Nanobody mutations against a DUF5680 domain-containing protein

A tryptophan on one of the target's strands was the landmark of this site, which also took in aromatic and acidic residues on other strands, a helical surface and several loops. The target was a DUF5680 domain-containing protein, and the binder was a nanobody.

Target sequence: MGSKPSSSGPAASYVGGGAVRPSSRPGSHDVGHDEGEWRYLDSYYGGTDFLGQEAVWRAGTPAWVMNYYGRILRPDLTDAATAGAVIKQSLSALYREGRFLGGFEHRVGRYRYIDASDGTVGSFTGLERILVDGIEVYRLDYHGGLVRA

Starting nanobody: EVQLVESGGGLVEAGGSLRLSCVASGLTGSILIMAWFRQVPGQEREFVSHIGIIDDSTYYADSVKGRFTISRDNAKNAMYLQMNELKPDDTAVYYCAAFRLVRGLRHVGEPLAFWGQGTQVTVSS

Predicted structure:
Amino acid sequence: MGSKPSSSGPAASYVGGGAVRPSSRPGSHDVGHDEGEWRYLDSYYGGTDFLGQEAVWRAGTPAWVMNYYGRILRPDLTDAATAGAVIKQSLSALYREGRFLGGFEHRVGRYRYIDASDGTVGSFTGLERILVDGIEVYRLDYHGGLVRA
Amino acid sequence: EVQLVESGGGLVEAGGSLRLSCVASGLTGSILIMAWFRQVPGQEREFVSHIGIIDDSTYYADSVKGRFTISRDNAKNAMYLQMNELKPDDTAVYYCAAFRLVRGLRHVGEPLAFWGQGTQVTVSS
């Protein structure tokens, strides 16, 4: 049971990025959120390089999933903490635009975040990259969409 | 920013009908589900109905099946709950909710759920 939503807050209430959950598979890192009959889980392996899946269930039935695989390509030029900070700032800007899929670029200092995708939220593929001085230092491939029972 | 505003609540006699509306703004690309919940003071919030934004699939709590119908109008960016055959047990504050997709949740502290302020429905016997 995660955190409870605000009982009577403003038009939108902040819930946070989800709660750390017990591993669903040996060695996984899990972050989840439950809201009524809706479940969200992000479960991944690794840290510097990582592979994972985000999933949403409706009334116990899987409804939407996205796989992802992220890599630090140039550990001489960046590391997981720096890439993570760039990703955090860039995704926050992306969500301020009301966007989920790519077609988005954002600069964080010397870093250029680029996210490109094909398709729709219902079925998509995409690629997230970070460049520093024109050099690709981080790459994440993703794909997902609706699933039918 | 996602904002949800409910309307259509009120006082109605048992057996009557009401139609709730939820007008949303800021819904672009990331909302997967919109929903109605209800709450009686001193009790936990109870699921009433969901509608999938992408596929228009609908789901209902057993207590309202056959009496309530959820729908939406993309042109008006609105969701509706048609409530028929109302019973005193349906008395509650009704909340509109939206659940968004957030990728990279381990990196960002973005909210996953948005809630309206609620609209009171009172069913008299």

All structures and effects on binding here came from a prediction model, so they are plausible estimates and not measurements. Residues are numbered sequentially along each chain, without an antibody numbering scheme.

At the start, the binder's CDR3 loop ran past the target's Tyr40, Trp64 and Tyr95, while CDR1 and CDR2 met the target's Trp38. Each candidate was made by mutating the best design so far, called the template, and was compared with it.

Candidate 1. Modeling suggested that, upon Gly52Phe/Gly104Arg, the binder gained a great deal of affinity. In CDR2, Gly52 had no steady contact, whereas Phe52 lay against the target's Arg58, Ala63 and Leu146. In CDR3, Arg104 kept the backbone hydrogen bond to the target's Glu54, and added contacts with its Tyr68 and Leu140 and a salt bridge to its Glu128. Both side chains plausibly filled room that glycine had left empty, though their shares could not be separated. This became the template.

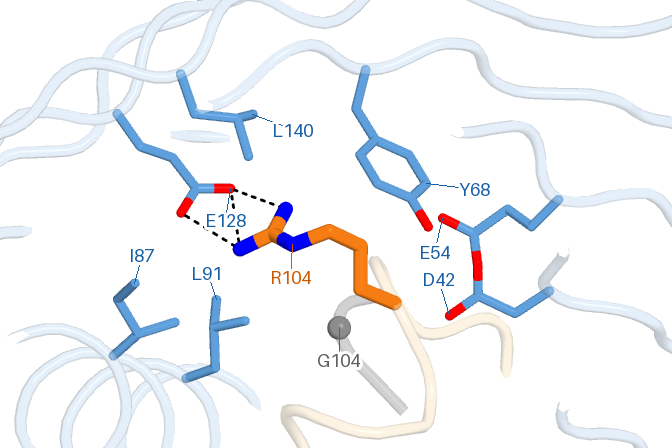
Gly104Arg near the target's Glu54, Tyr68, Glu128 and Leu140, with the old side chain gray, the new one orange and target residues blue. These views use one predicted model apiece and draw its polar contacts as dashes; some don't hold up in repeat predictions, and the text doesn't count them.

Candidate 2. The Phe99Arg/Ala113Asp mutant, altered twice in CDR3, looked like a wash in the prediction. Arg99 gave up phenylalanine's contact with the target's Glu35, but stayed against its Trp38 and hydrogen-bonded to that residue's backbone. Asp113 gained a hydrogen bond to the target's His33 while bringing negative charge close to its Glu35. Gains and costs may have cancelled, and the template was kept.

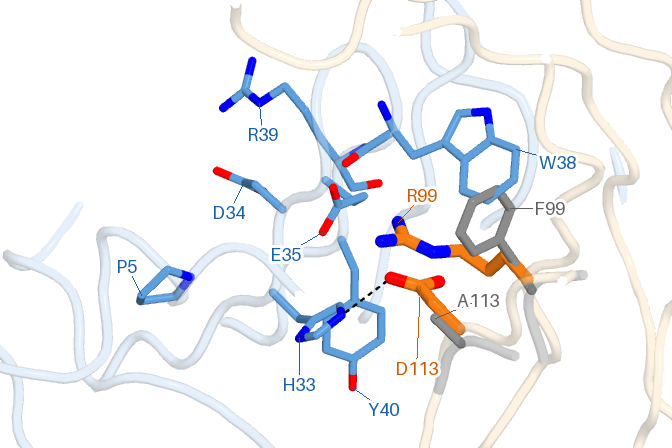
Phe99Arg/Ala113Asp with the target's His33, Glu35 and Trp38.

Candidate 3. Following Val102Ile/His107Phe, the complex was predicted to be far less stable. The binder's pose shifted. Position 102 in CDR3 moved from the target's Tyr95 to its Glu54, and position 107 left the target's Phe50 and Ile87 for its Trp64. The binder's Arg103 also lost its salt bridge to the target's Glu128. The displacement may have mattered more than either side chain's chemistry. The pair was set aside.

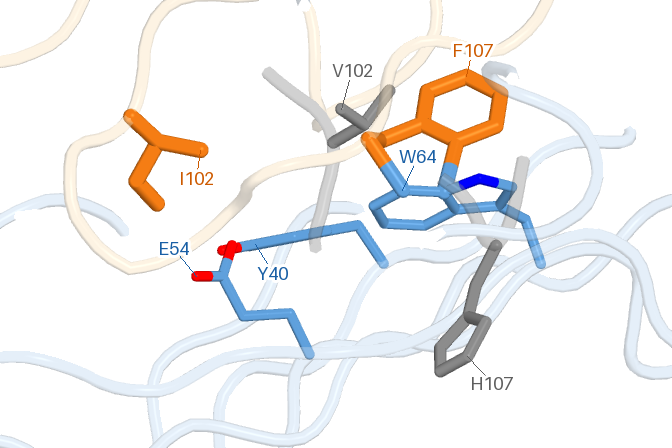
Val102Ile/His107Phe near the target's Tyr40, Glu54 and Trp64, with the old binder laid onto the new pose.

Candidate 4. Ser30Asp/Ile33Arg, both in CDR1, amounted to a probable impairment of binding. Asp30 touched the target's Gly98 and Phe100 but lacked serine's backbone hydrogen bond to that glycine. Arg33 met the target's Trp38, as isoleucine had. Neither new charge found a salt-bridge partner, which may have made it costly to bring into the interface. The template stood.

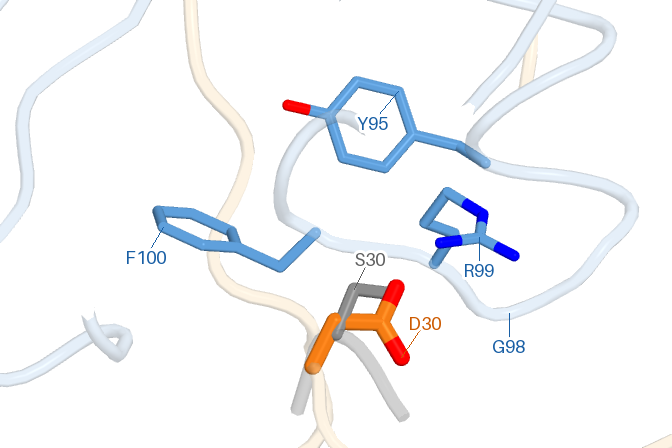
Ser30Asp beside the target's Gly98 and Phe100.

Candidate 5. There was reason to expect that Ile33Asp alone made binding weaker. Asp33 stayed against the target's Trp38 and added a hydrogen bond to it. A carboxylate is costly to take out of water, and without a positive partner that bond perhaps did not repay the loss of a nonpolar side chain. The template was unchanged.

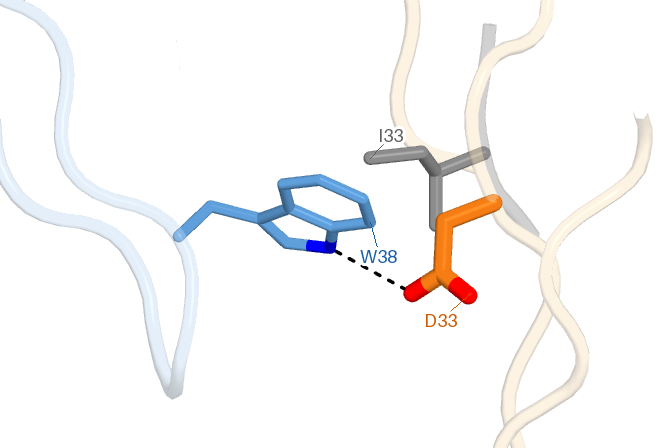
Ile33Asp beside the target's Trp38.

Candidate 6. Adding Tyr59Pro/Leu112Phe to the binder was predicted to weaken binding. In CDR2, Tyr59 had rested against the target's Glu37 and Ala59, whereas proline only grazed the glutamate. In CDR3, Phe112 kept leucine's contact with the target's His33 and also reached its Glu35. Losing the tyrosine's surface could explain the result, but either mutation might have contributed. Neither was kept.

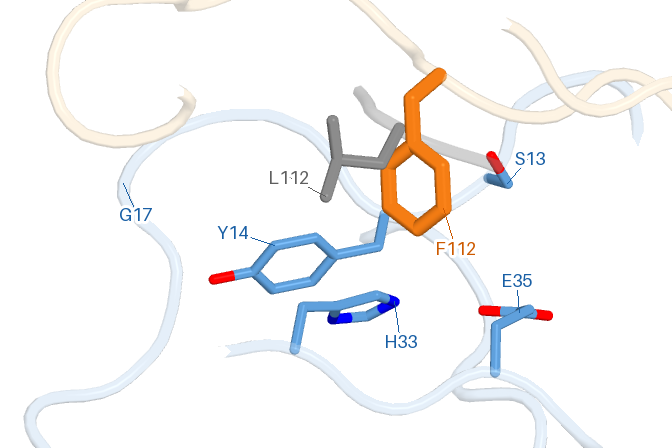
Leu112Phe near the target's His33 and Glu35.

Candidate 7. Modeling suggested that, upon Arg103Tyr/Arg106Ile, the binder lost much of its affinity. In CDR3, Arg103 had formed salt bridges to the target's Asp115 and Glu128 and hydrogen bonds to its Tyr142 and Phe100 backbone. Tyr103 lost these, although it still touched the target's Met66 and Phe100. Ile106 met the target's Val31 and Tyr44, but lacked arginine's salt bridge to its Asp42 and hydrogen bond to its Tyr68. Nonpolar contact apparently could not replace charge pairing, and the template stayed.

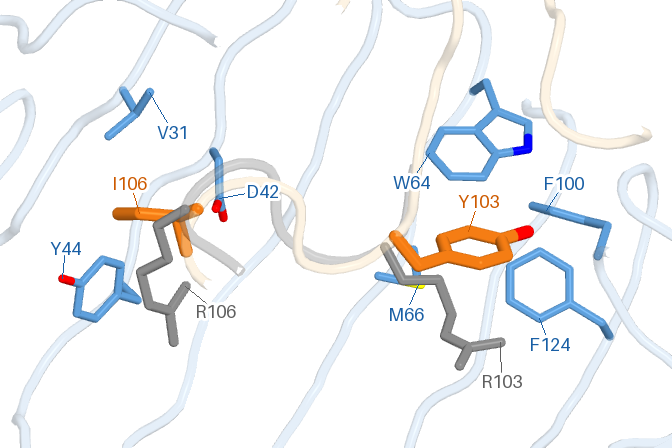
Arg103Tyr/Arg106Ile among the target's Val31, Asp42, Tyr44, Met66 and Phe100.

Candidate 8. The Tyr59Arg/Arg106Phe mutant looked like a long step backward in the prediction. The model could not place the binder reliably, so no new contacts could be read. The mutations removed the tyrosine that had met the target's Glu37 and Ala59 and the arginine that had paired with its Asp42. As with isoleucine, an uncharged residue at 106 could not supply that salt bridge, a possible cause. The candidate was dropped.

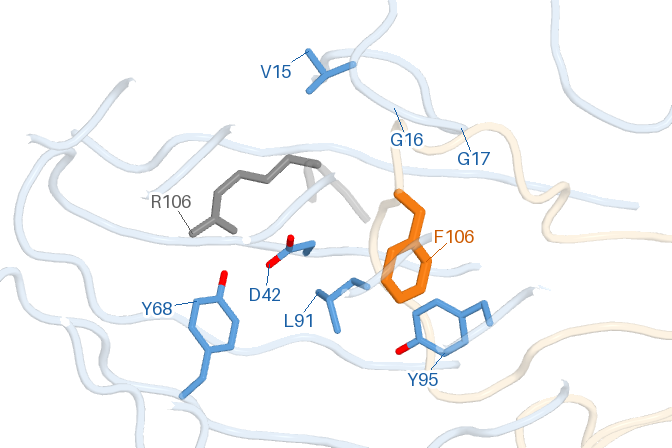
Arg106Phe near the target's Asp42 and Tyr68, with the variant laid onto the template's pose.

Candidate 9. Following Leu101Tyr in CDR3, the complex was predicted to be about equally stable. Tyrosine kept leucine's contacts with the target's Trp64 and Phe100 and reached its Val121, while the binder's Val108 lost touch with the target's Leu91. This nonpolar patch seemed to accept a larger ring without rewarding it. Leucine remained.

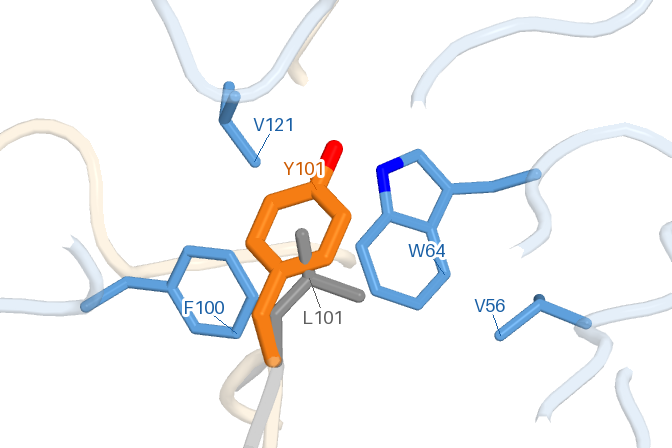
Leu101Tyr among the target's Val56, Trp64, Phe100 and Val121.

Candidate 10. Thr28Ser/Ser30Asp/Phe52Thr/Leu105Met was a probable impairment in the model. In CDR1, Ser28 gained a hydrogen bond to the backbone of the target's Gly98 while position 30 lost one. Thr52 touched the target's Trp38, surrendering phenylalanine's contacts with its Arg58, Ala63 and Leu146. In CDR3, Met105 kept the backbone hydrogen bond to the target's Tyr40 and added one to its Gly17. The lost ring was a plausible cause, but was not isolated. None was carried forward.

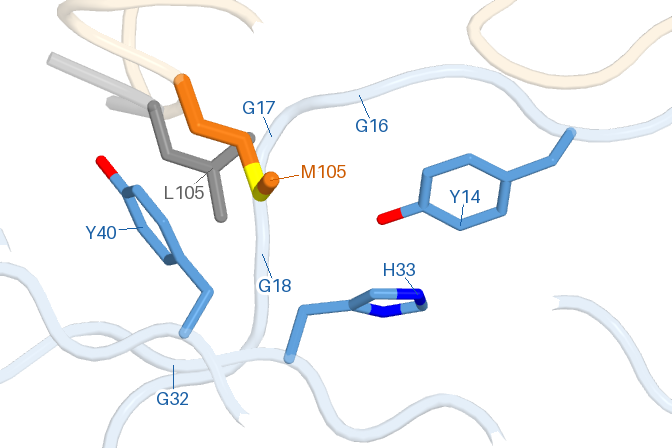
Leu105Met near the target's Gly17, His33 and Tyr40.

Candidate 11. There was reason to expect weaker binding from Phe99Gln/Glu110Tyr, both in CDR3. Gln99 hardly reached the target's Trp38, which phenylalanine had covered. Tyr110 lay against the target's Tyr95 and Arg96, but gave up glutamate's salt bridge to that arginine. Either loss might have been responsible, and the template was retained.

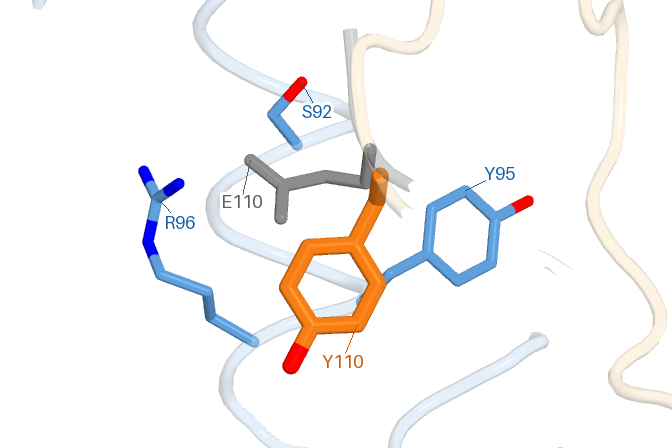
Glu110Tyr with the target's Ser92, Tyr95 and Arg96.

Candidate 12. Adding Leu112His was expected to weaken binding. Histidine kept the contact with the target's His33 and added one with its Tyr14, but the binder's Phe99 came away from the target's Trp38. Leucine may simply have fitted here better than a ring, although the local contacts did not explain the loss. The template stood.

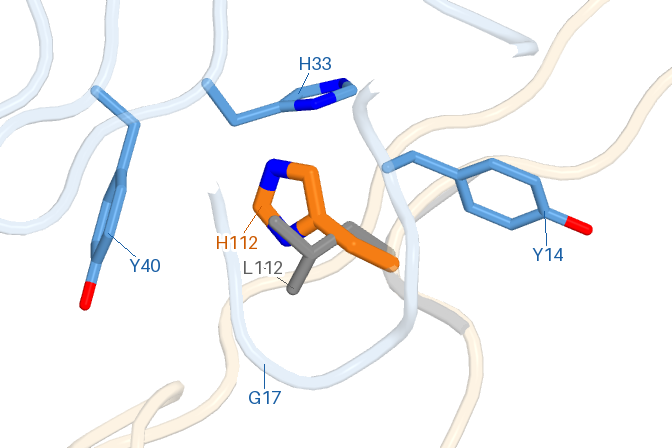
Leu112His near the target's Tyr14, His33 and Tyr40.

Candidate 13. Modeling suggested that, upon Ser30Asn/Ile33Asp/Val102Ile/His107Phe, the binder gained affinity. Asn30 touched the target's Phe100 in place of the backbone bond to its Gly98. Asp33 stayed against the target's Trp38 and now formed a salt bridge to its Arg58, the kind of partner missing in candidate 5. Unlike in candidate 3, Ile102 remained on the target's Tyr95, and Phe107 lay along its helical Ile87 and Lys88. Mutations that had fared poorly before thus seemed to depend on their context, and no single one could take the credit. This became the template.

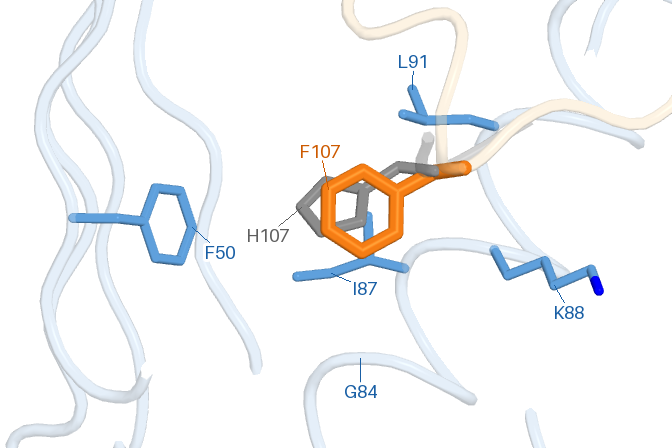
His107Phe near the target's Phe50, Ile87 and Lys88.

Candidate 14. The Phe99Glu mutant looked like a large step backward for predicted binding. Phenylalanine had touched the target's Glu35, Gly36 and Trp38, whereas glutamate only brushed the tryptophan. The binder's Leu101 also lost contact with that ring. Poor coverage of the tryptophan, as with glutamine, was a likely cause, perhaps worsened by negative charge near the target's Glu35. Phenylalanine stayed.

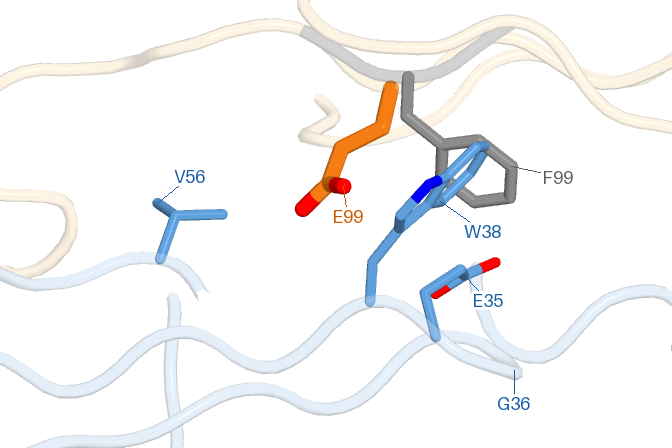
Phe99Glu beside the target's Glu35, Gly36, Trp38 and Val56.

Candidate 15. Following Leu101Arg/Arg103Gly, the complex was predicted to be far less stable, and no trustworthy arrangement emerged. Leu101 had sat among the target's Trp38, Val56, Trp64 and Phe100, presumably a poor setting for a charge. Glycine at 103 removed the side chain that had bridged the target's Asp115 and Glu128. The two effects could not be separated, and both mutations were discarded.

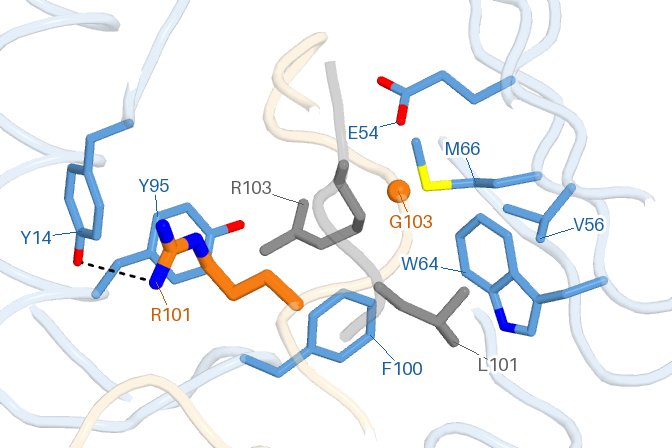
Leu101Arg/Arg103Gly near the target's Val56, Trp64, Met66 and Phe100.

Candidate 16. Asn30Lys/Ser57Asn/Arg103Gly/Arg104Glu was a probable severe impairment. The model again left the binder's position uncertain. In the template, Asn30 had touched the target's Phe100, and Ser57 in CDR2 had hydrogen-bonded to its Arg58. Arg103 and Arg104 had both paired with the target's Glu128, so removing one positive charge and reversing the other plausibly did the most harm. The template was kept.

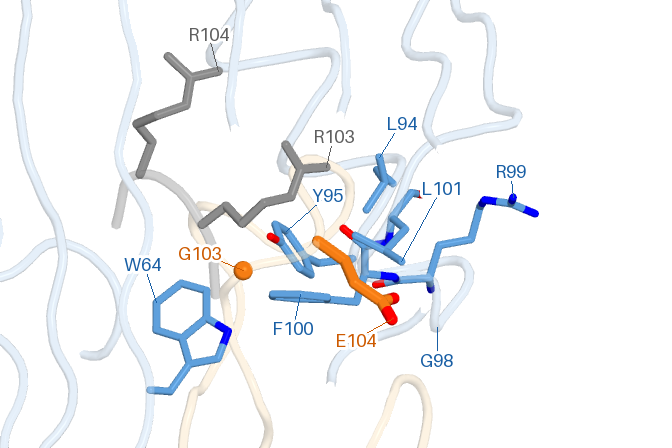
Arg103Gly/Arg104Glu near the target's Trp64, Tyr95 and Phe100, with the variant laid onto the template's pose.

Candidate 17. There was reason to expect that Pro111Lys in CDR3 made binding stronger. Neither proline nor lysine held a steady contact with the target, so direct contacts did not explain the gain. Elsewhere, the binder's Asp33 gained a hydrogen bond to the target's Trp38 and the binder's Ala35 came against the same ring, while a few other contacts lapsed. Removing proline's backbone constraint may have let the loop settle differently. This became the template.

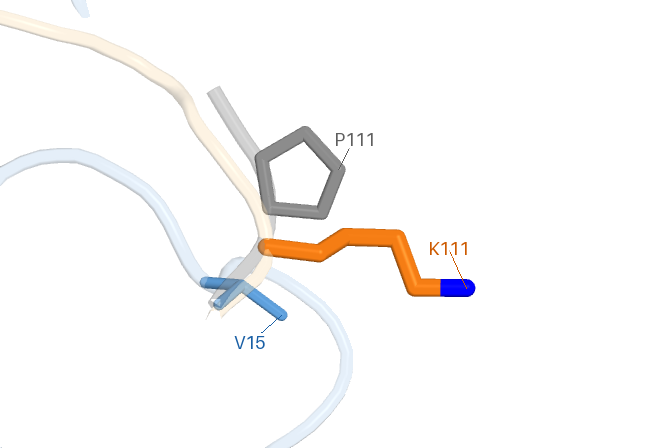
Pro111Lys with the target's Val15.

Candidate 18. Adding Phe99Arg/Arg104Gly/Phe107Tyr/Glu110Asp, all in CDR3, was predicted to weaken binding. Arg99 kept the contacts with the target's Trp38 and Val56, Tyr107 spread over its Gly84, Ile87 and Lys88, and Asp110 traded its Tyr95 for a backbone hydrogen bond to its Gly17. Gly104, however, lost the salt bridge to the target's Glu128, and the binder's Asp33 lost the one to the target's Arg58. Those losses may have outweighed the additions. The template stayed.

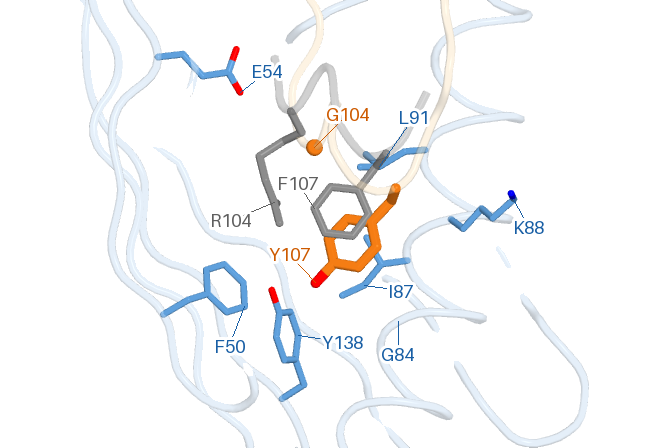
Arg104Gly/Phe107Tyr among the target's Glu54, Gly84, Ile87, Lys88 and Leu91.

The best design was candidate 17, carrying Ser30Asn/Ile33Asp/Gly52Phe/Val102Ile/Gly104Arg/His107Phe/Pro111Lys. It was predicted to bind far better than the starting nanobody, and its interface was modeled with confidence.

Final nanobody: EVQLVESGGGLVEAGGSLRLSCVASGLTGNILDMAWFRQVPGQEREFVSHIFIIDDSTYYADSVKGRFTISRDNAKNAMYLQMNELKPDDTAVYYCAAFRLIRRLRFVGEKLAFWGQGTQVTVSS

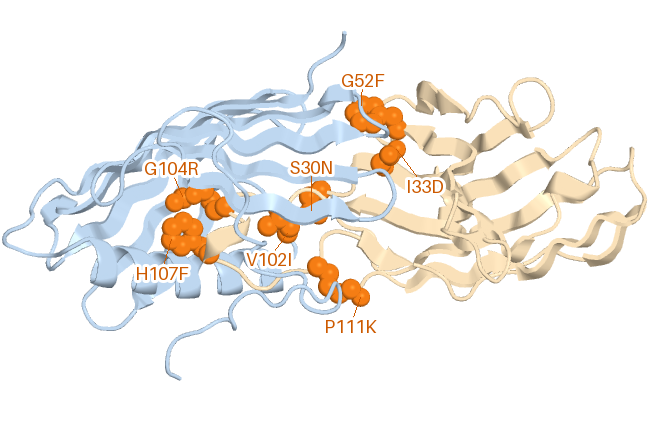
The final complex, with the target pale blue, the binder pale orange and side chains that differ from the start as orange spheres.

The predictions favored a CDR3 that answered the target's acidic residues with arginines: at binder position 103 for Asp115 and Glu128, at 104 for Glu128, and at 106 for Asp42. Every candidate that removed one fared worse, though always alongside other mutations.

They also favored broad coverage of the target's Trp38, with phenylalanine at binder position 99, and leucine or tyrosine at 101 against the target's Trp64 and Phe100. The best design placed phenylalanine at 52 against the target's Arg58, and nonpolar side chains at 102, 107 and 108 along its helical Ile87, Leu91 and Tyr95. Aspartate at 33 appeared in improved designs only when paired with the target's Arg58, and lysine was preferred to proline at 111.

The predictions argued against glutamate at 99, histidine at 112 and, less directly, losing Tyr59 or adding charges without a partner.